Designing an antibody Fv against a bacterial cold shock domain

This site on a bacterial cold shock domain-containing protein sets exposed phenylalanine rings among lysines, arginines and acidic residues. A binder has to cover a nonpolar surface without stranding the charges around it.

Target sequence: MAEGTIKRLTDKGFGFIDTGRGEDMFFHMSNIEGARFEDLREGQRVSFEAGEGPKGPRAENVRPL

Starting Fv: VH: QVQLVQSGAEVKKPGSSVKVSCKASGDLRGIRTYSWVRQAPGQGLEWMGGILEDYGIPNYAPKFQDTVTITADKSTNTVYMEMRSLRSEDTAVYYCASTRLGTSLLGKLDPWGQGTLVTVSS VL: QSALTQPASVSGSPGQSITISCTGTSSFDITNKYVSWYQQHPGKAPKLMIFDDSKRPSGVSNRFSGSKSGNTASLTISGLQVEDEADYYCSSADDKTTIVVFGGGTKLTVL

Folding the sequences together gives this model.
């Protein structure tokens, strides 16, 4: 379980989380829990799990805090 | 590093369609978009659209929304651009280019494919 | 018209410095966006020279530098060499819409 701040949101259903640790963490709307993508805002704190995709980690179980 | 290799040159008649391929190889880690950029003879670069490969999410410049379809085949690491209803002014070199998404999104196109000349003439 | 405005041509002599400007338009403001620069020799694919306004990819000479102030980005080439003669394009993207734009291009002639 990690925490970060939503840094960027696109109109295409994906965005990035600033983890404070180097590269921003990609997330897709299909991995959001307890909220809708359209209700998220840049600057919002979230919790997430670093999951493994075929091409490296991406955020899973992204939840507003 | 990533390499992009495109399909060969095409000669087409007005009203037909063309489908250009772009095969990616090398270190493909990360979340990537692939863009298609065209350049008519003696003209500048024109972004047509792109695709978020892992999720199959395309995005198009408004000018191309109705005539261009961009797709990806993850099993072969190949991206396609199909343009329909070709006209002579669509004669151009068509480039693919890749962006690894990160802090600087979308506008960092590196690497580029070698380009595919599409000639549209009757 | 291009979403970003560049001069059509710029010239300089070997050893001099030149600057190519790239200004956002009413349709695309670059003040709060990153700008990239591409070099294109005839018959070749574009090559990334600068990204994130001022960063150089590995293998790009430090004679190439980028900056941005307000709605105008600049590419500066110092110590001009004949091989720098090429077309140069600025580019930017809107993170929200995922749209990418290019400037109209600048032909650099080395006299």
């Amino acid at each position: 379980m990690a925490e970060g701040t939503i840094k960027r949101l696109t109109d295409k259903g994906f965005g990035f989380i600033d983890t404070g640790r180097g590269e921003d963490m990609f997330f897709h709307m299909s991995n959001i829990e307890g909220a809708r993508f359209e209700d998220l805002r840049e600057g919002q704190r979230v919790s997430f799990e670093a999951g493994e995709g075929p091409k490296g980690p991406r955020a899973e179980n992204v939840r507003p805090l | 590093q990533v390499q992009l290799v495109q399909s060969g040159a095409e000669v087409k008649k007005p009203g037909s369609s063309v489908k250009v391929s772009c095969k990616a190889s090398g270190d493909l880690r990360g979340i990537r978009t692939y863009s298609w950029v065209r350049q008519a003879p003696g003209q500048g670069l024109e972004w047509m659209g792109g695709i978020l490969e892992d999720y199959g999410i395309p995005n198009y410049a408004p000018k191309f929304q109705d005539t261009v379809t961009i797709t990806a085949d993850k099993s072969t690491n190949t991206v396609y651009m199909e343009m329909r209803s070709l006209r002579s002014e669509d004669t151009a070199v068509y480039y693919c280019a890749s962006t690894r998404l990160g802090t600087s999104l979308l506008g960092k196109l590196d690497p580029w494919g070698q380009g595919t000349l599409v000639t549209v003439s009757s | 018209q291009s979403a970003l405005t560049q001069p059509a041509s710029v010239s300089g002599s070997p050893g001099q410095s030149i600057t190519i400007s790239c200004t956002g338009t009413s349709s695309f403001d670059i003040t709060n966006k990153y700008v990239s620069w591409y070099q294109q020799h005839p018959g070749k694919a574009p090559k990334l020279m600068i990204f994130d306004d001022s960063k150089r990819p590995s293998g790009v000479s430090n004679r190439f530098s980028g900056s941005k102030s307000g709605n105008t980005a600049s590419l500066t080439i110092s110590g001009l060499q004949v091989e720098d003669e090429a077309d140069y394009y600025c580019s930017s993207a809107d993170d929200k819409t995922t749209i990418v734009v290019f400037g109209g291009g600048t032909k650099l002639t080395v006299l």

All structures and outcomes here are computed predictions, untested by experiment. Numbering is sequential along each chain. Binder residues are marked heavy or light, and the rest belong to the target. Each mutant is made from the best design so far, called the parent sequence.

The first mutant is heavy I57T+P58I+L101R. Heavy Ile57 rests against Lys12, which heavy Pro58 only grazes, and heavy Leu101 lies on Phe16. Judged against the parent sequence, these changes confer greatly diminished predicted binding. No reliable pose emerges, though placing a charge against Phe16 is a plausible cost.

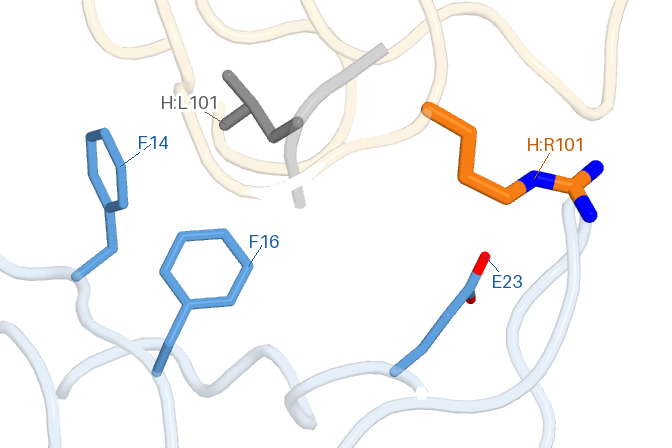
Heavy L101R overlaid on the parent pose near Phe14, Phe16 and Glu23, with the old side chain gray, the new one orange and target residues blue. Here and below, any dashes link polar atoms that lie close in one sampled model; the text goes by what most predictions agree on, which may be fewer bonds.

Heavy E53Y+Y55Q + light K96Y changes three contact residues. Heavy Glu53 pairs with Lys55, heavy Tyr55 meets Phe26 and His28 and hydrogen-bonds to Arg58, and light Lys96 makes a backbone hydrogen bond with Asp11. This form is predicted to perform far worse than the parent sequence. Its placement is uncertain, but Lys55 and Arg58 may both lose polar partners.

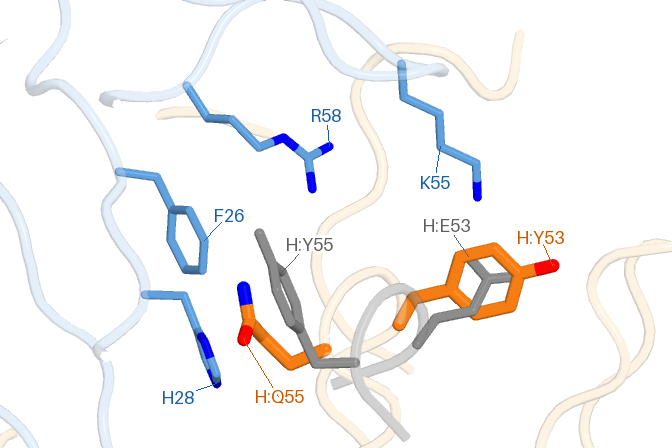
Heavy E53Y+Y55Q overlaid on the parent pose, with Phe26, His28, Lys55 and Arg58.

Heavy I31N+L101V+T103A alters the isoleucine on Phe26, the leucine on Phe16 and the threonine that makes a backbone hydrogen bond with Arg8. This variant is a weaker predicted binder than the parent sequence. Without a dependable pose, poorer coverage of the two rings is only a possible cause.

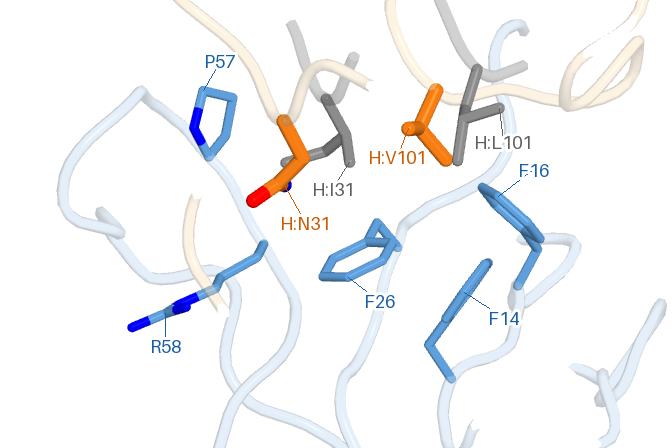
Heavy I31N+L101V, with Phe14, Phe16 and Phe26.

Heavy Y55F removes just the hydroxyl from the tyrosine contacting Phe26, His28 and Arg58. The sequence containing it is expected to bind more loosely. The pose is unresolved, but so small a change suggests that the hydrogen bond to Arg58 matters.

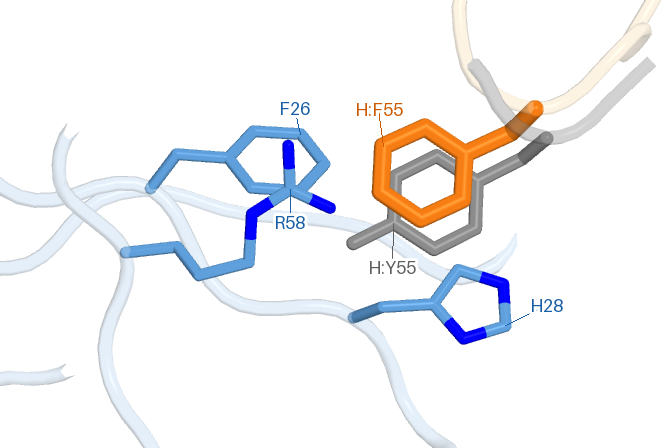
Heavy Y55F, with Phe26, His28 and Arg58.

Light D95W replaces a CDR-L3 aspartate that forms a salt bridge with Arg8. Judged against the parent sequence, it confers improved predicted binding and is carried forward. The indole lies against Arg8, Thr10 and Phe16. Covering this broad patch probably repays the lost ion pair, which must compete with water.

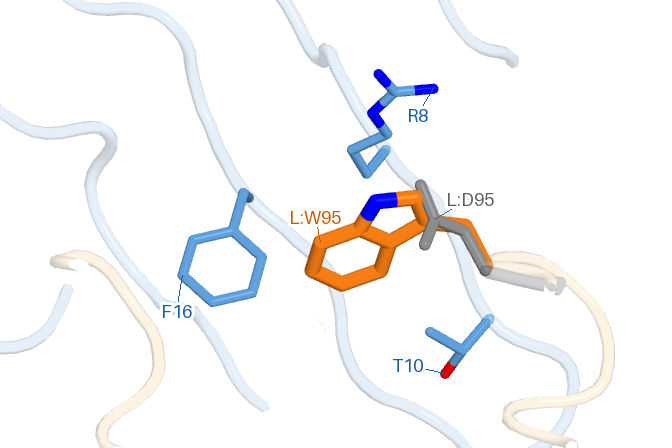
Light D95W, with Arg8, Thr10 and Phe16.

Heavy I57D + light W95A+T97W changes that tryptophan, the isoleucine on Lys12 and a threonine that skims Asp11. This form performs far worse than the parent sequence in the predictions. It has no trustworthy pose, but alanine is probably too small to cover the indole's patch.

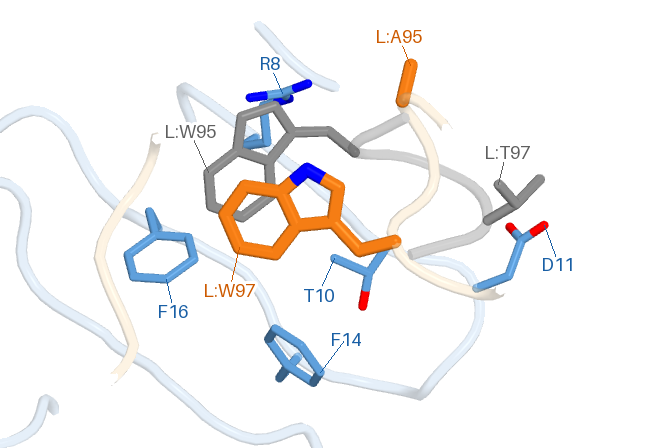
Light W95A+T97W, with Arg8, Thr10, Asp11 and Phe16.

Heavy P58T replaces the CDR-H2 proline at the fringe of Lys12. This variant is about the same as the parent sequence in predicted binding and is not kept. Threonine is just as peripheral, and heavy Thr103 loses a contact with Glu23 at no evident cost.

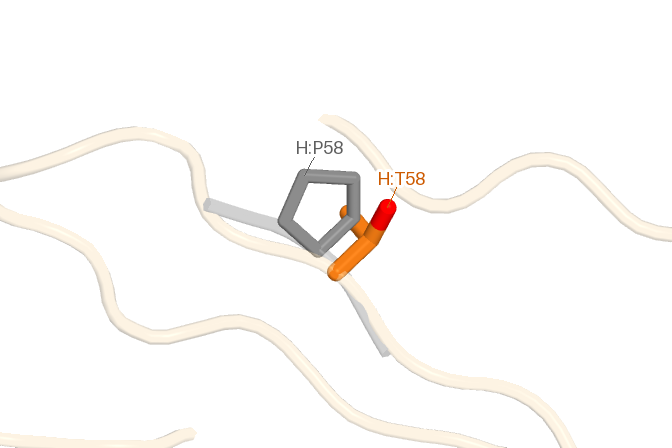
Heavy P58T, with no target residue near enough to draw.

Heavy R29M+P58T+G102R changes three marginal contacts: the arginine near Lys55, the proline near Lys12 and the glycine near Phe16, Glu23 and Asp24. This sequence is predicted to bind more tightly and becomes the parent sequence. Heavy Met29 leans on Lys55 and heavy Arg102 forms a salt bridge with Glu23. Heavy Ile31 also reaches Arg58, while heavy Thr103 shifts from Glu23 to Lys7 and Arg8. Since heavy P58T alone is neutral, the gain likely involves one or both of the other changes.

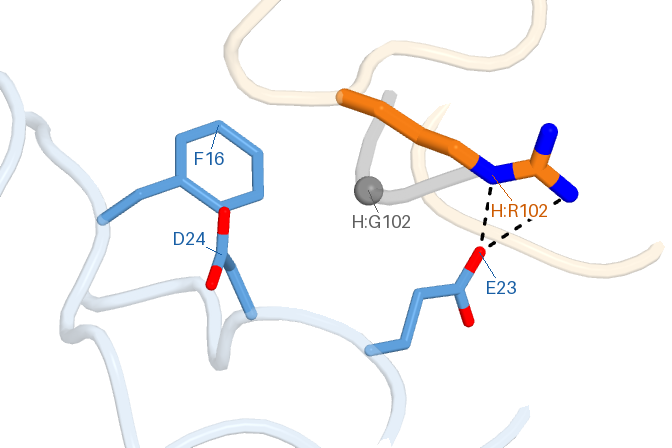
Heavy G102R, with Phe16, Glu23 and Asp24.

Heavy I57K + light Y34W+W95F alters the isoleucine on Lys12, a tyrosine just brushing Arg8 and the tryptophan spanning Arg8, Thr10 and Phe16. Judged against the parent sequence, the set confers sharply diminished predicted binding. The geometry is uncertain, but repulsion from Lys12 and a smaller ring at light position 95 could both contribute.

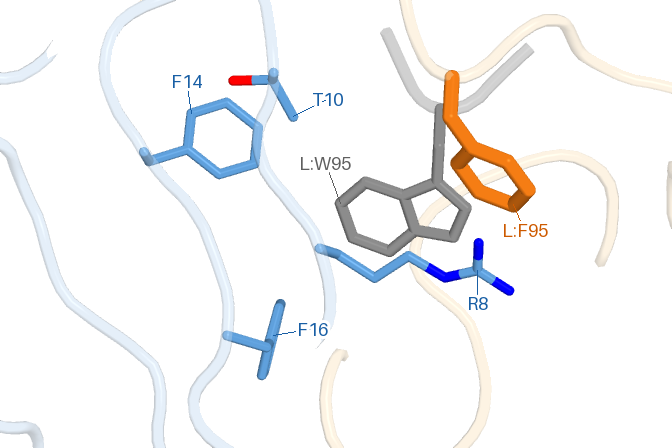
Light W95F overlaid on the parent pose, with Arg8, Thr10, Phe14 and Phe16.

Heavy E53Y+I57L+L101V replaces the glutamate paired with Lys55, the isoleucine on Lys12 and the leucine now touching both Phe14 and Phe16. This form is expected to perform far worse than the parent sequence. Heavy Leu57 keeps Lys12, to which heavy Thr58 adds a backbone hydrogen bond. However, heavy Tyr53 hardly reaches Lys55, heavy Val101 retains only Phe16, and heavy Asp54 loses its bridge to Arg58. Lost charge pairing and thinner ring coverage probably add up.

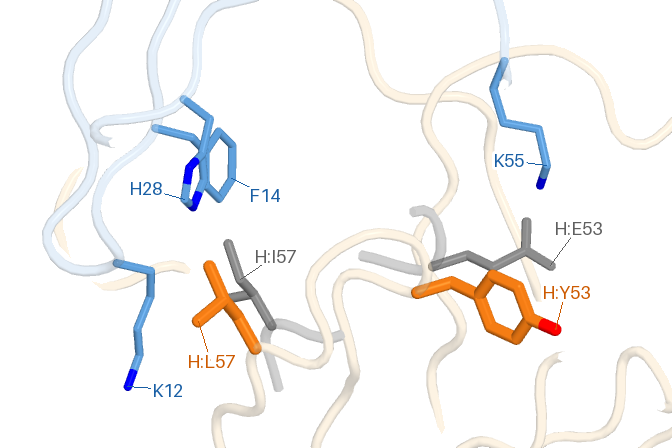
Heavy E53Y+I57L, with Lys12, Phe14, His28 and Lys55.

Next comes heavy D54E+T103A + light T98V. Heavy Asp54 pairs with Lys55 and Arg58, heavy Thr103 touches Lys7 and Arg8 and hydrogen-bonds to Asp24, and light Thr98 sits on Thr10. This variant is a stronger predicted binder than the parent sequence, and all three changes are kept. Heavy Glu54 bridges to Arg58 while lying against Lys55. Heavy Ala103 fits against Lys7, Phe16 and Asp24 with a backbone hydrogen bond to Arg8, and light Val98 spans Thr10 and Lys12. Closer nonpolar fit may be responsible, though no single change can take the credit.

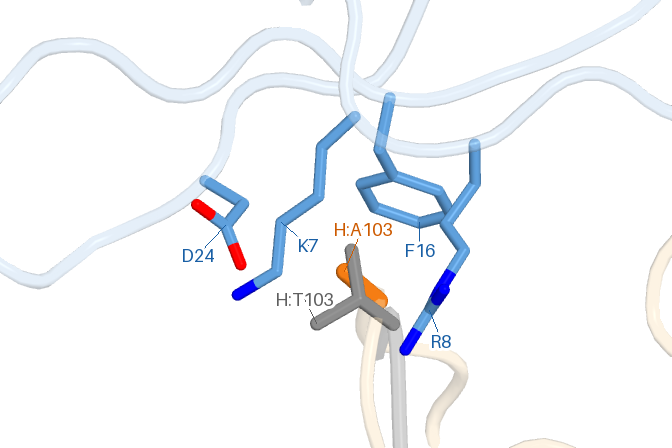
Heavy T103A, with Lys7, Arg8, Phe16 and Asp24.

Heavy M29E+A103E + light K96Y changes that alanine, the methionine on Lys55 and a lysine now salt-bridged to Asp11. The sequence containing them is predicted to bind more loosely. Heavy Glu103 pairs with Lys7 and Arg8, but heavy Glu29 scarcely meets Lys55, and light Tyr96 keeps the backbone bond to Asp11 without the ion pair. Heavy Ile57 also leaves Phe14 and light Val98 leaves Lys12, losses that the new salt bridges apparently cannot offset.

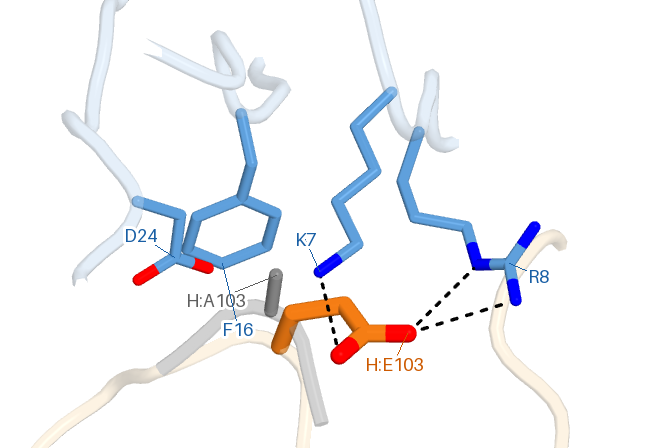
Heavy A103E, with Lys7, Arg8, Phe16 and Asp24.

Heavy I31L+L52Y+Y55V reworks the residues around Phe26, where heavy Leu52 also touches Phe14 and heavy Tyr55 reaches His28 and Arg58. Judged against the parent sequence, the combination confers much diminished predicted binding. Heavy Leu31 and heavy Val55 stay on Phe26, but heavy Tyr52 leaves it and the hydrogen bond to Arg58 disappears. Heavy Met29 loses Lys55 and heavy Leu101 loses Phe14, suggesting a wider disturbance of the fit.

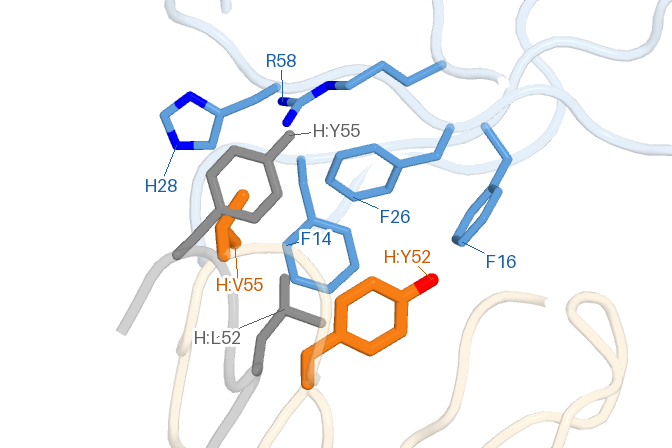
Heavy L52Y+Y55V, with Phe14, Phe26, His28 and Arg58.

Heavy M29Y+L52N+Y55K replaces the same leucine and tyrosine on Phe26, plus the methionine on Lys55. This form is computed to perform far worse than the parent sequence. No clear binding mode results, but polar and charged groups are probably poor cover for the rings, and lysine may repel Arg58.

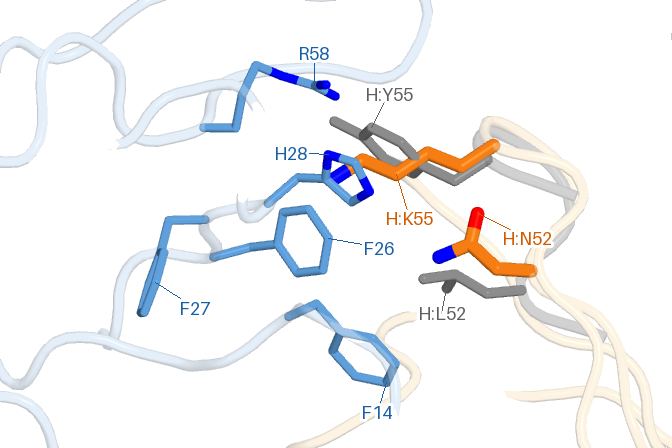
Heavy L52N+Y55K overlaid on the parent pose, with Phe14, Phe26, His28 and Arg58.

Heavy A103T + light K96R+V98E alters the alanine beside Phe16, the lysine paired with Asp11 and the valine on Thr10 and Lys12. This variant is a far weaker predicted binder than the parent sequence. Heavy Thr103 hydrogen-bonds to Asp24 instead of Arg8, light Arg96 preserves the Asp11 contacts, and heavy Arg102 regains a bridge to Glu23. Light Glu98 lies on Lys12 and Phe14, and both it and light Trp95 lose Thr10. Uncovering Thr10 and putting a carboxylate against a ring are the likely penalties.

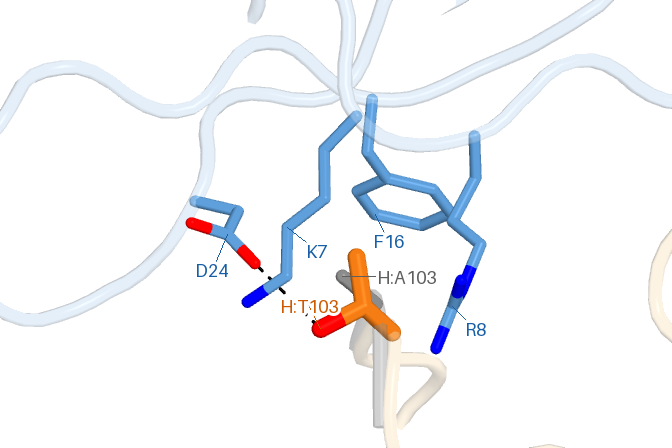
Heavy A103T, with Lys7, Arg8, Phe16 and Asp24.

Heavy G56D replaces a CDR-H2 glycine that has no persistent contact with the target. The sequence containing it binds with roughly unchanged predicted tightness and is not kept. The aspartate finds no lasting partner either, which may explain the result.

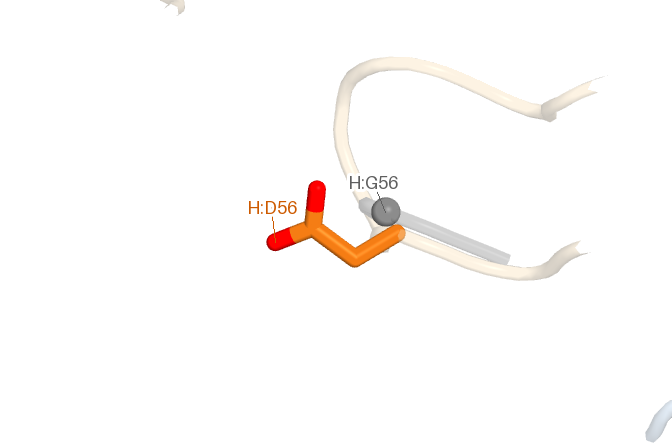
Heavy G56D, with no target residue in drawing range.

The best design overall carries heavy R29M+D54E+P58T+G102R+T103A + light D95W+T98V. Its predicted binding is far better than that of the starting Fv, although confidence in the modelled interface is only moderate.

Final Fv: VH: QVQLVQSGAEVKKPGSSVKVSCKASGDLMGIRTYSWVRQAPGQGLEWMGGILEEYGITNYAPKFQDTVTITADKSTNTVYMEMRSLRSEDTAVYYCASTRLRASLLGKLDPWGQGTLVTVSS VL: QSALTQPASVSGSPGQSITISCTGTSSFDITNKYVSWYQQHPGKAPKLMIFDDSKRPSGVSNRFSGSKSGNTASLTISGLQVEDEADYYCSSADWKTVIVVFGGGTKLTVL

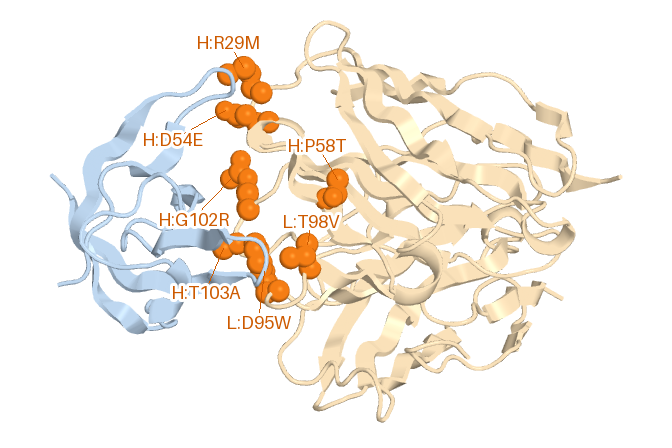
The final complex, with the target pale blue, the binder pale orange and side chains that differ from the start as orange spheres.

The predictions favor nonpolar cover for Phe14, Phe16 and Phe26, supplied by heavy Ile31, Leu52, Ile57 and Leu101. The clearest evidence, from single changes, supports tryptophan at light 95 across Arg8, Thr10 and Phe16, and tyrosine at heavy 55 with its hydroxyl available to Arg58. Around that core, combined changes suggest acids at heavy 53 and 54 for Lys55 and Arg58, methionine at heavy 29, a compact alanine at heavy 103, lysine at light 96 for Asp11 and valine at light 98. The bridge from heavy Arg102 to Glu23 is less certain, since it is absent from the final model, and heavy 56 and 58 each tolerate the single change tried.

The predictions argue against shrinking the side chains that cover the rings or replacing them with charged ones. They also discourage adding a salt bridge at the expense of existing packing.